Biochemist: The target is a PqqD family protein from Enterococcus: MKINEQVIYEKMGNEVYLNIEDDSFVLDNEVSIYIFDLLKVEQTPEGIKQLVREKFPSTEEFTDEEKEEYIDEFLFVLQKNHIIH

The starting binder is a 123-residue nanobody: EVQLVESGGGLVQPGGSLRLSCAASGFGFGNYEMSWVRQAPGKGLEWVATISSDSGTIDYVDSVKGRFTISRDNAKKSLYLQMNSLRAEDTAVYYCAAIDYNRRLGLKSIAYRGQGTLVTVSS

In silico complex, binder last:
Amino acid sequence: MKINEQVIYEKMGNEVYLNIEDDSFVLDNEVSIYIFDLLKVEQTPEGIKQLVREKFPSTEEFTDEEKEEYIDEFLFVLQKNHIIH
Amino acid sequence: EVQLVESGGGLVQPGGSLRLSCAASGFGFGNYEMSWVRQAPGKGLEWVATISSDSGTIDYVDSVKGRFTISRDNAKKSLYLQMNSLRAEDTAVYYCAAIDYNRRLGLKSIAYRGQGTLVTVSS
Repeated sequence: MKINEQVIYEKMGNEVYLNIEDDSFVLDNEVSIYIFDLLKVEQTPEGIKQLVREKFPSTEEFTDEEKEEYIDEFLFVLQKNHIIH
Repeated sequence: EVQLVESGGGLVQPGGSLRLSCAASGFGFGNYEMSWVRQAPGKGLEWVATISSDSGTIDYVDSVKGRFTISRDNAKKSLYLQMNSLRAEDTAVYYCAAIDYNRRLGLKSIAYRGQGTLVTVSS
């Protein structure tokens, strides 16, 4: 999976602005932005999960299991909105 | 019914000023983060400015910083964009947008958008 070539994106401050066709989105979460950056090249969900675990160490509020759920939900939303394919 | 109605667009010379207004109805305007987005002829949609529900957080695209000012009046259910020092590249249809925010994912999307008001900057 990787970012759809039709997506236009721009970083503005600590946010990433996305446009695809008639839809517009903003990413304002550090973890979501990191995942989006990884998707600039071909990735697997498992590869993304490993890289996120390495980049963002576990805390009481963000366990490895919670990261995997977050990643799965985020990737689903990106696919549903045609941001990735 | 939800409505967002933009006004204040027009033809202006480079270096000129315009003030855009957006009248909102049919939803809880004061609970929404609001944005101005624009679409130049033959181009995709570009986010211009964003203002939080309480006006405490404001962001601009780099190309308009120092020239444009976003504001809102929750009592009047209105959003504004003051545009100064206008340039030819500011020519676009400008849309008022209410923002839907998924806090868990840190993902914002347009919940409601108006029909737009045309701004033409030409000498």

How does it sit on the target?

Structural biologist: Every structure and every verdict on binding here is computed, not measured. Numbering runs sequentially along each chain, with no antibody scheme.

The nanobody's CDR3 loop lies along a target strand, with Gly106 and Lys108 making backbone-to-backbone hydrogen bonds to target Asp28 and Val26, respectively. Lys108 also forms salt bridges with target Glu15 and Asp28, and binder Arg104 forms one with target Glu73. Binder Tyr101 hydrogen-bonds to Asp28, while Leu105 rests against a target helix. From the framework, Trp47 covers target Tyr17, Ser24 and Val26, and the Leu45 backbone bonds to target Asn19.

Biochemist: The first design combines N31S, E33M and K108M. Should I worry that they will wreck binding?

Structural biologist: No, they are predicted to enhance it greatly. Binder positions 31 and 33, in CDR1, have no stable contact with the target before or after. Met108 gives up both of lysine's salt bridges but keeps the backbone bond and packing with target Val26, and binder Leu107 gains contact with target Val77. An uncharged, flexible chain may suit the surface of Val26 better, though no single substitution can take the credit. All three carry forward in the template, the best design so far, on which new substitutions are made.

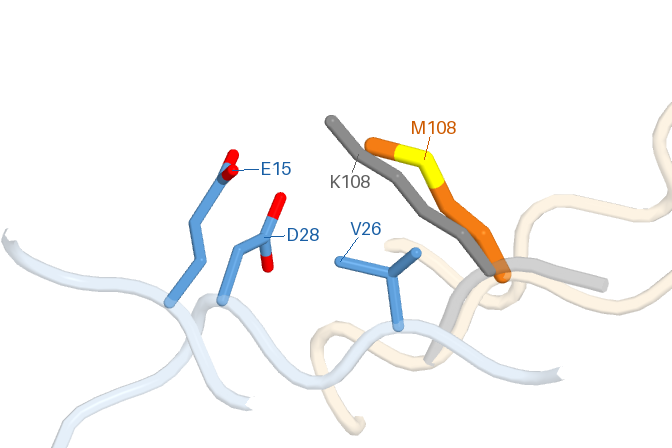
K108M beside target Glu15, Val26 and Asp28, with the old side chain in gray, the new one in orange and target residues in blue. Throughout, dashed lines are the polar contacts of just the one model drawn; only those that persist from model to model count as bonds in the text.

Biochemist: What is your verdict on L107G: a help, a hindrance or neither?

Structural biologist: A major hindrance, by prediction. In the template, Leu107 nestles against target Phe25, Leu27 and Val77, a hydrophobic patch spanning strand and helix. Glycine has no side chain to cover it and makes the loop more flexible. Either effect could explain why this design has no reliable placement on the target.

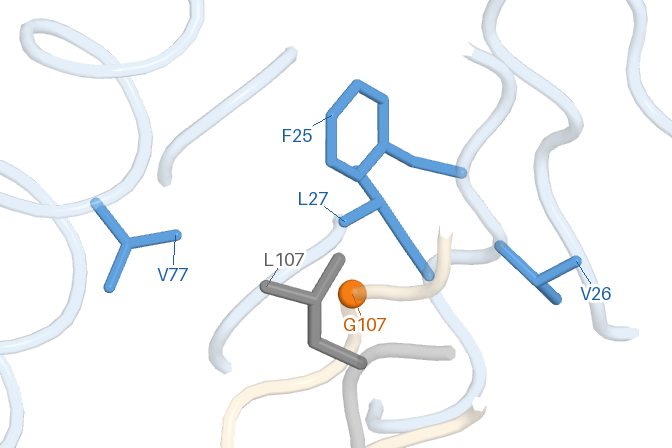
L107G with target Phe25, Val26, Leu27 and Val77.

Biochemist: Frankly, is combining L105F, M108I and I110V bad news?

Structural biologist: Yes, predicted binding suffers badly. Phe105 still lies against the target helix and reaches Val77, but its backbone loses the hydrogen bond to target Tyr70, keeping only the one to Ser32. Ile108 retains the contacts with target Val26, and Val110 only grazes target Ser24, as isoleucine does. Elsewhere, binder Leu45, Trp47 and Leu107 lose their packing against target Ser24, Phe25 and Val77, respectively. That suggests a shift across the interface, although the blame can't be assigned to one substitution.

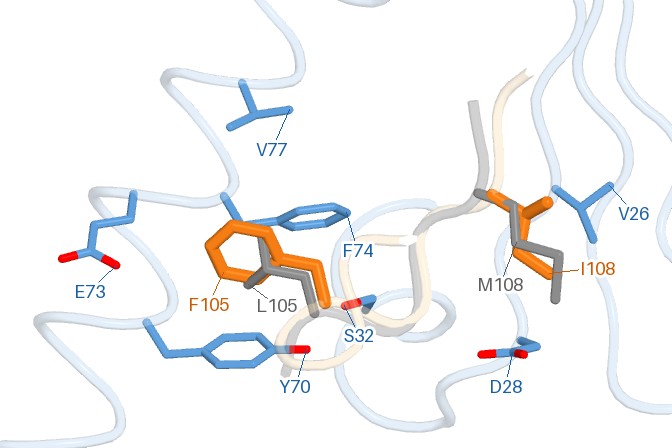
L105F and M108I among target Val26, Ser32, Tyr70, Phe74 and Val77.

Biochemist: I'm worried G106E might spoil binding. Should I be?

Structural biologist: Yes, binding is predicted to worsen sharply. The template's Gly106 pairs its backbone with that of target Asp28, and with glutamate no convincing complex emerges. Such a close approach probably leaves little room for a side chain, and a negative charge near Asp28 may add repulsion.

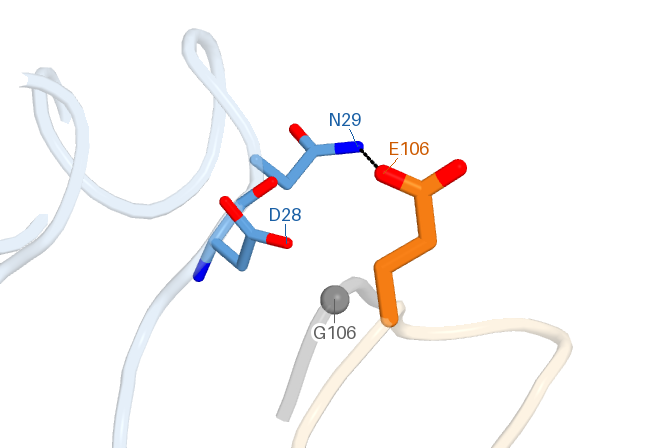
G106E next to target Asp28 and Asn29.

Biochemist: Does M108D help, hinder or do neither?

Structural biologist: It is expected to hinder severely. Binder Met108 lies against target Val26, whereas the aspartate design finds no dependable binding position. Aspartate is short and charged, a poor cover for valine. It would also bring a negative charge to where the original lysine pairs with target Glu15 and Asp28, so repulsion is plausible.

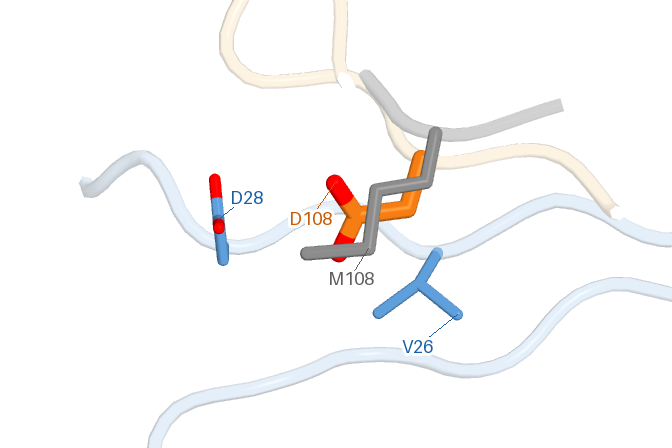
M108D with target Val26 and Asp28.

Biochemist: Are R104Y, L105F and L107Q together bad news for binding?

Structural biologist: Yes, modelled binding falls steeply, and the complex is too uncertain to read new contacts from. Tyrosine can't replace the salt bridge from Arg104 to target Glu73, phenylalanine adds bulk against the helix, and glutamine puts a polar amide where Leu107 meets hydrophobic target residues. Any of these could contribute.

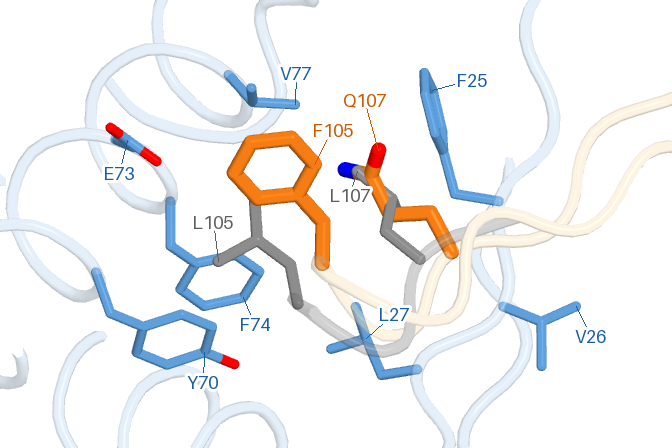
L105F and L107Q with target Phe25, Leu27, Tyr70, Phe74 and Val77.

Biochemist: Should I be concerned about R104K, L105K and M108E?

Structural biologist: Yes, the prediction is far weaker binding, with no settled arrangement on the target. Lys104 keeps the positive charge that pairs with target Glu73. However, Lys105 brings a charge to where leucine meets target Tyr70 and Phe74, and Glu108 puts an acid near target Asp28. Those two look like the harsher changes, but that is an inference from chemistry.

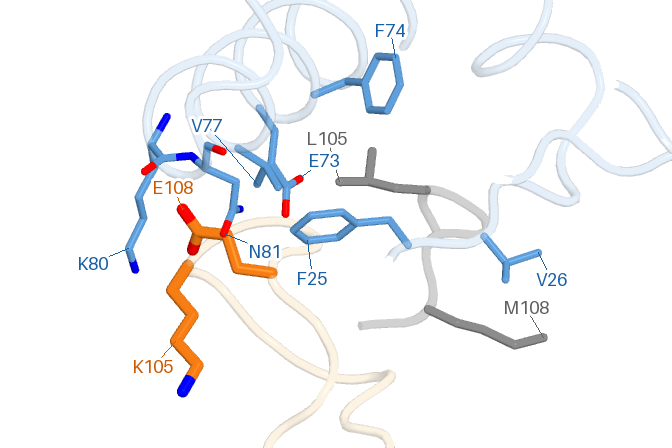
L105K and M108E, overlaid on the template's pose, with target Phe25, Val26, Glu73, Phe74 and Val77.

Biochemist: How would you call R104I, G106M and I110S: help, hindrance or neither?

Structural biologist: A large predicted hindrance. Isoleucine removes the charge facing target Glu73, methionine adds a side chain where Gly106 approaches target Asp28, and serine replaces a residue that only brushes target Ser24. The design can't be placed with confidence. Crowding at position 106 would fit the G106E result, though the effects aren't separable.

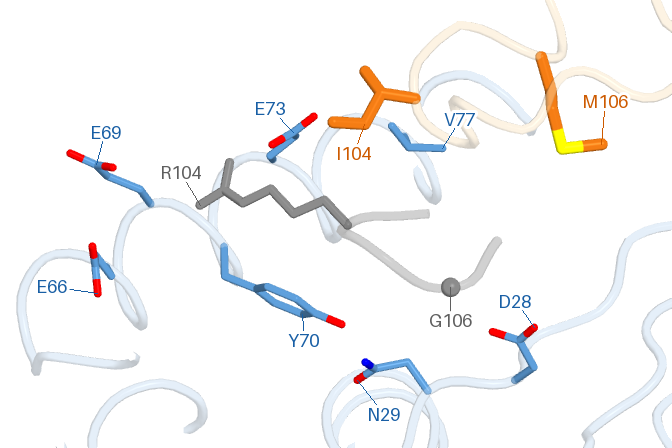
G106M and R104I, overlaid on the template's pose, with target Asp28, Asn29, Tyr70 and Glu73.

Biochemist: Tell me straight, is Y101M bad news?

Structural biologist: Yes, computed binding drops a long way. Binder Tyr101 both leans on target Asp28 and hydrogen-bonds to it. Methionine has neither the ring nor the hydroxyl, and no trustworthy bound structure remains. Since this is a lone substitution, the tyrosine appears important despite its small footprint.

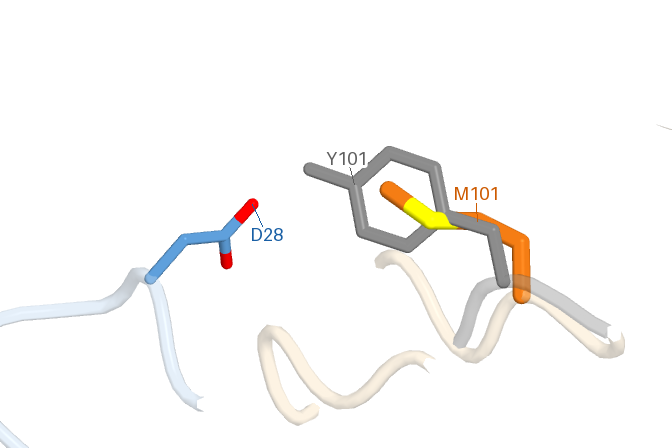
Y101M beside target Asp28.

Biochemist: Is there reason to fear G106L, S109V and I110V together?

Structural biologist: Yes, they are predicted to weaken binding greatly, leaving no well-defined complex. In the template, Ser109 touches target Phe25 and Ile110 skims target Ser24, so the valines could alter the fit along that strand. I suspect the bulky leucine replacing Gly106 more, but this design doesn't isolate it.

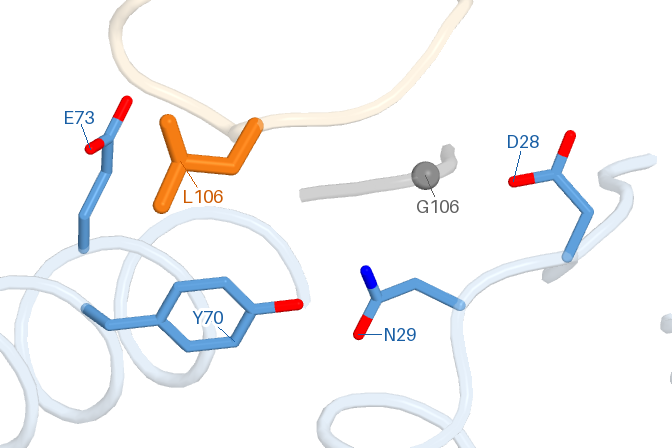
G106L, overlaid on the template's pose, with target Asp28, Asn29, Tyr70 and Glu73.

Biochemist: And your verdict on I110Y?

Structural biologist: A strong hindrance in the prediction, with no reliable docking arrangement. Binder Ile110 makes only glancing contact with target Ser24, so the contacts don't explain a loss this large. Perhaps the ring doesn't fit, or isoleucine helps shape CDR3.

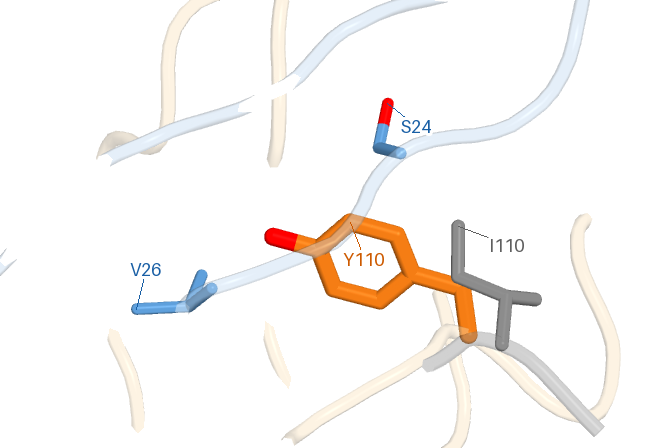
I110Y near target Ser24 and Val26.

Biochemist: Honestly, is L105I bad news for binding?

Structural biologist: No, good news: predicted binding rises. Ile105 keeps the backbone hydrogen bonds to target Ser32 and Tyr70 and the packing against Tyr70, Glu73 and Phe74. It also reaches target Val77, which leucine touches in the starting design but not in the template. Nearby, binder Asn102 gains a hydrogen bond to Glu73. Isoleucine is the same size as leucine but branches closer to the backbone, which may seat the loop more snugly on the helix. This design becomes the template.

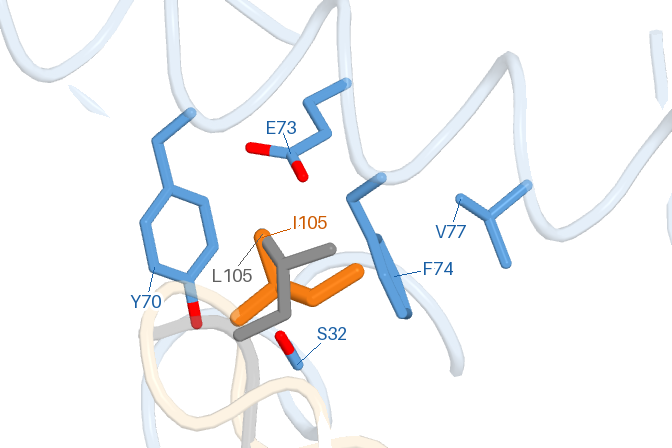
L105I with target Ser32, Tyr70, Glu73, Phe74 and Val77.

Biochemist: On that template, should G106N worry me?

Structural biologist: Yes, binding is expected to be much worse. With asparagine in place of the glycine that bonds to target Asp28, the nanobody has no clear bound position. Asparagine is neutral, so charge alone can't explain the losses at this site. Tight space, or a backbone conformation that favors glycine, would fit all the replacements.

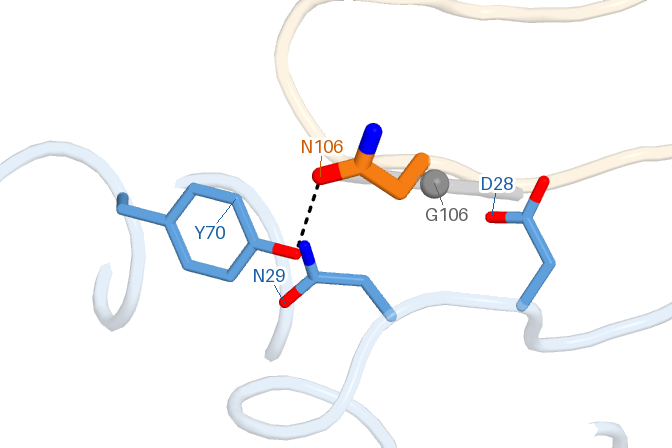
G106N with target Asp28, Asn29 and Tyr70.

Biochemist: Do I99V, I105L and M108W amount to a help, a hindrance or neither?

Structural biologist: A severe hindrance, as modelled, and no credible complex forms. Binder Ile99 has no persistent target contact, I105L undoes the preceding gain, and tryptophan puts a large, rigid ring where Met108 meets target Val26. Leu105 is compatible with a defined complex in earlier designs, so suspicion falls more on the other two substitutions.

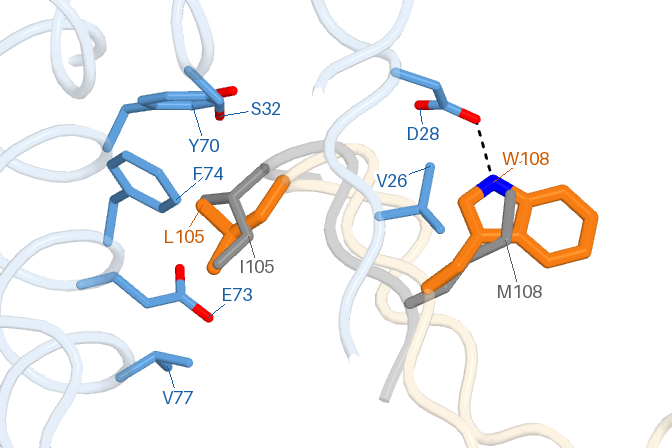
I105L and M108W with target Val26, Asp28, Tyr70, Phe74 and Val77.

Biochemist: Is G106E bad news when the template carries Ile105?

Structural biologist: Yes, predicted binding again suffers heavily. Gly106 still bonds to the backbone of target Asp28 in this template, and glutamate again leaves the nanobody's placement unresolved. Changing the neighboring residue apparently doesn't relax the need for glycine.

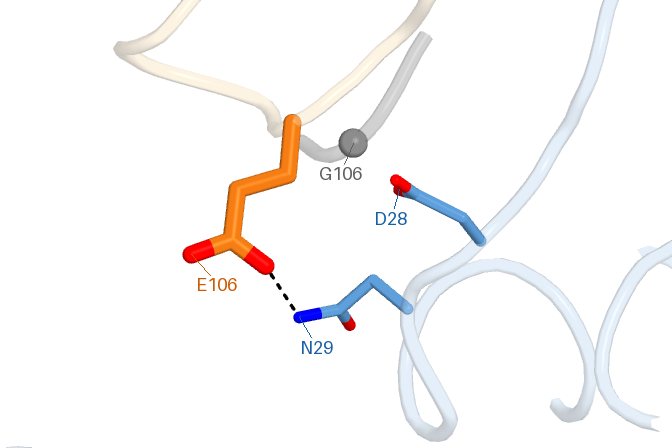
G106E alongside target Asp28 and Asn29.

Biochemist: I'm uneasy about N102S, R104S and M108Y. Should I be?

Structural biologist: Yes, binding is predicted to deteriorate greatly. The template's Asn102 and Arg104 both engage target Glu73, by a hydrogen bond and a salt bridge. Serines are uncharged and may be too short to reach it, while tyrosine adds bulk beside target Val26. No dependable structure emerges, and the three effects can't be told apart.

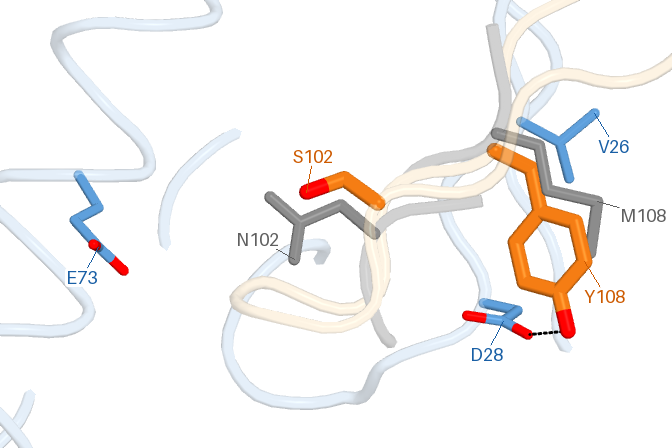
M108Y and N102S with target Val26, Asp28 and Glu73.

Biochemist: Which design comes out best overall?

Structural biologist: The one carrying N31S, E33M, L105I and K108M, which has a confidently modelled interface and is predicted to bind far better than the start. Its sequence is: EVQLVESGGGLVQPGGSLRLSCAASGFGFGSYMMSWVRQAPGKGLEWVATISSDSGTIDYVDSVKGRFTISRDNAKKSLYLQMNSLRAEDTAVYYCAAIDYNRRIGLMSIAYRGQGTLVTVSS

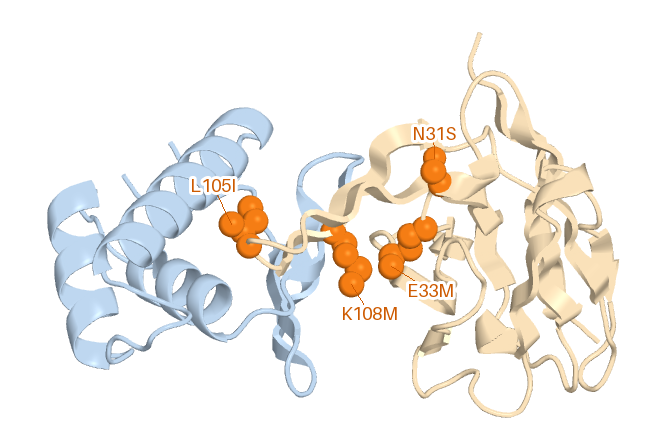
The whole final complex, with the target in pale blue, the binder in pale orange and the side chains that differ from the start as orange spheres.

Biochemist: So what does this target want from a binder?

Structural biologist: The predictions favor a CDR3 that pairs its backbone with target Val26 and Asp28 and covers the hydrophobic surface between strand and helix. In the binder, that means isoleucine at 105 against the helix, glycine at 106, and leucine at 107 over target Phe25, Leu27 and Val77. Flexible, uncharged methionine suits 108, although its benefit appears only alongside two CDR1 changes.

Polar contacts surround that core: binder Tyr101 with target Asp28, and binder Asn102 and Arg104 with target Glu73. The framework adds Leu45 and Trp47 on the target's strands and Arg113 bonding to the backbone of target Asp22, though no substitution probes those three.

The predictions argue against any side chain at 106, stripping the one at 107, an acid at 108, methionine at 101 and tyrosine at 110. Aromatic rings at 105 or 108, a charge at 105 and replacing Arg104 also look unfavorable, but that evidence comes only from combined substitutions.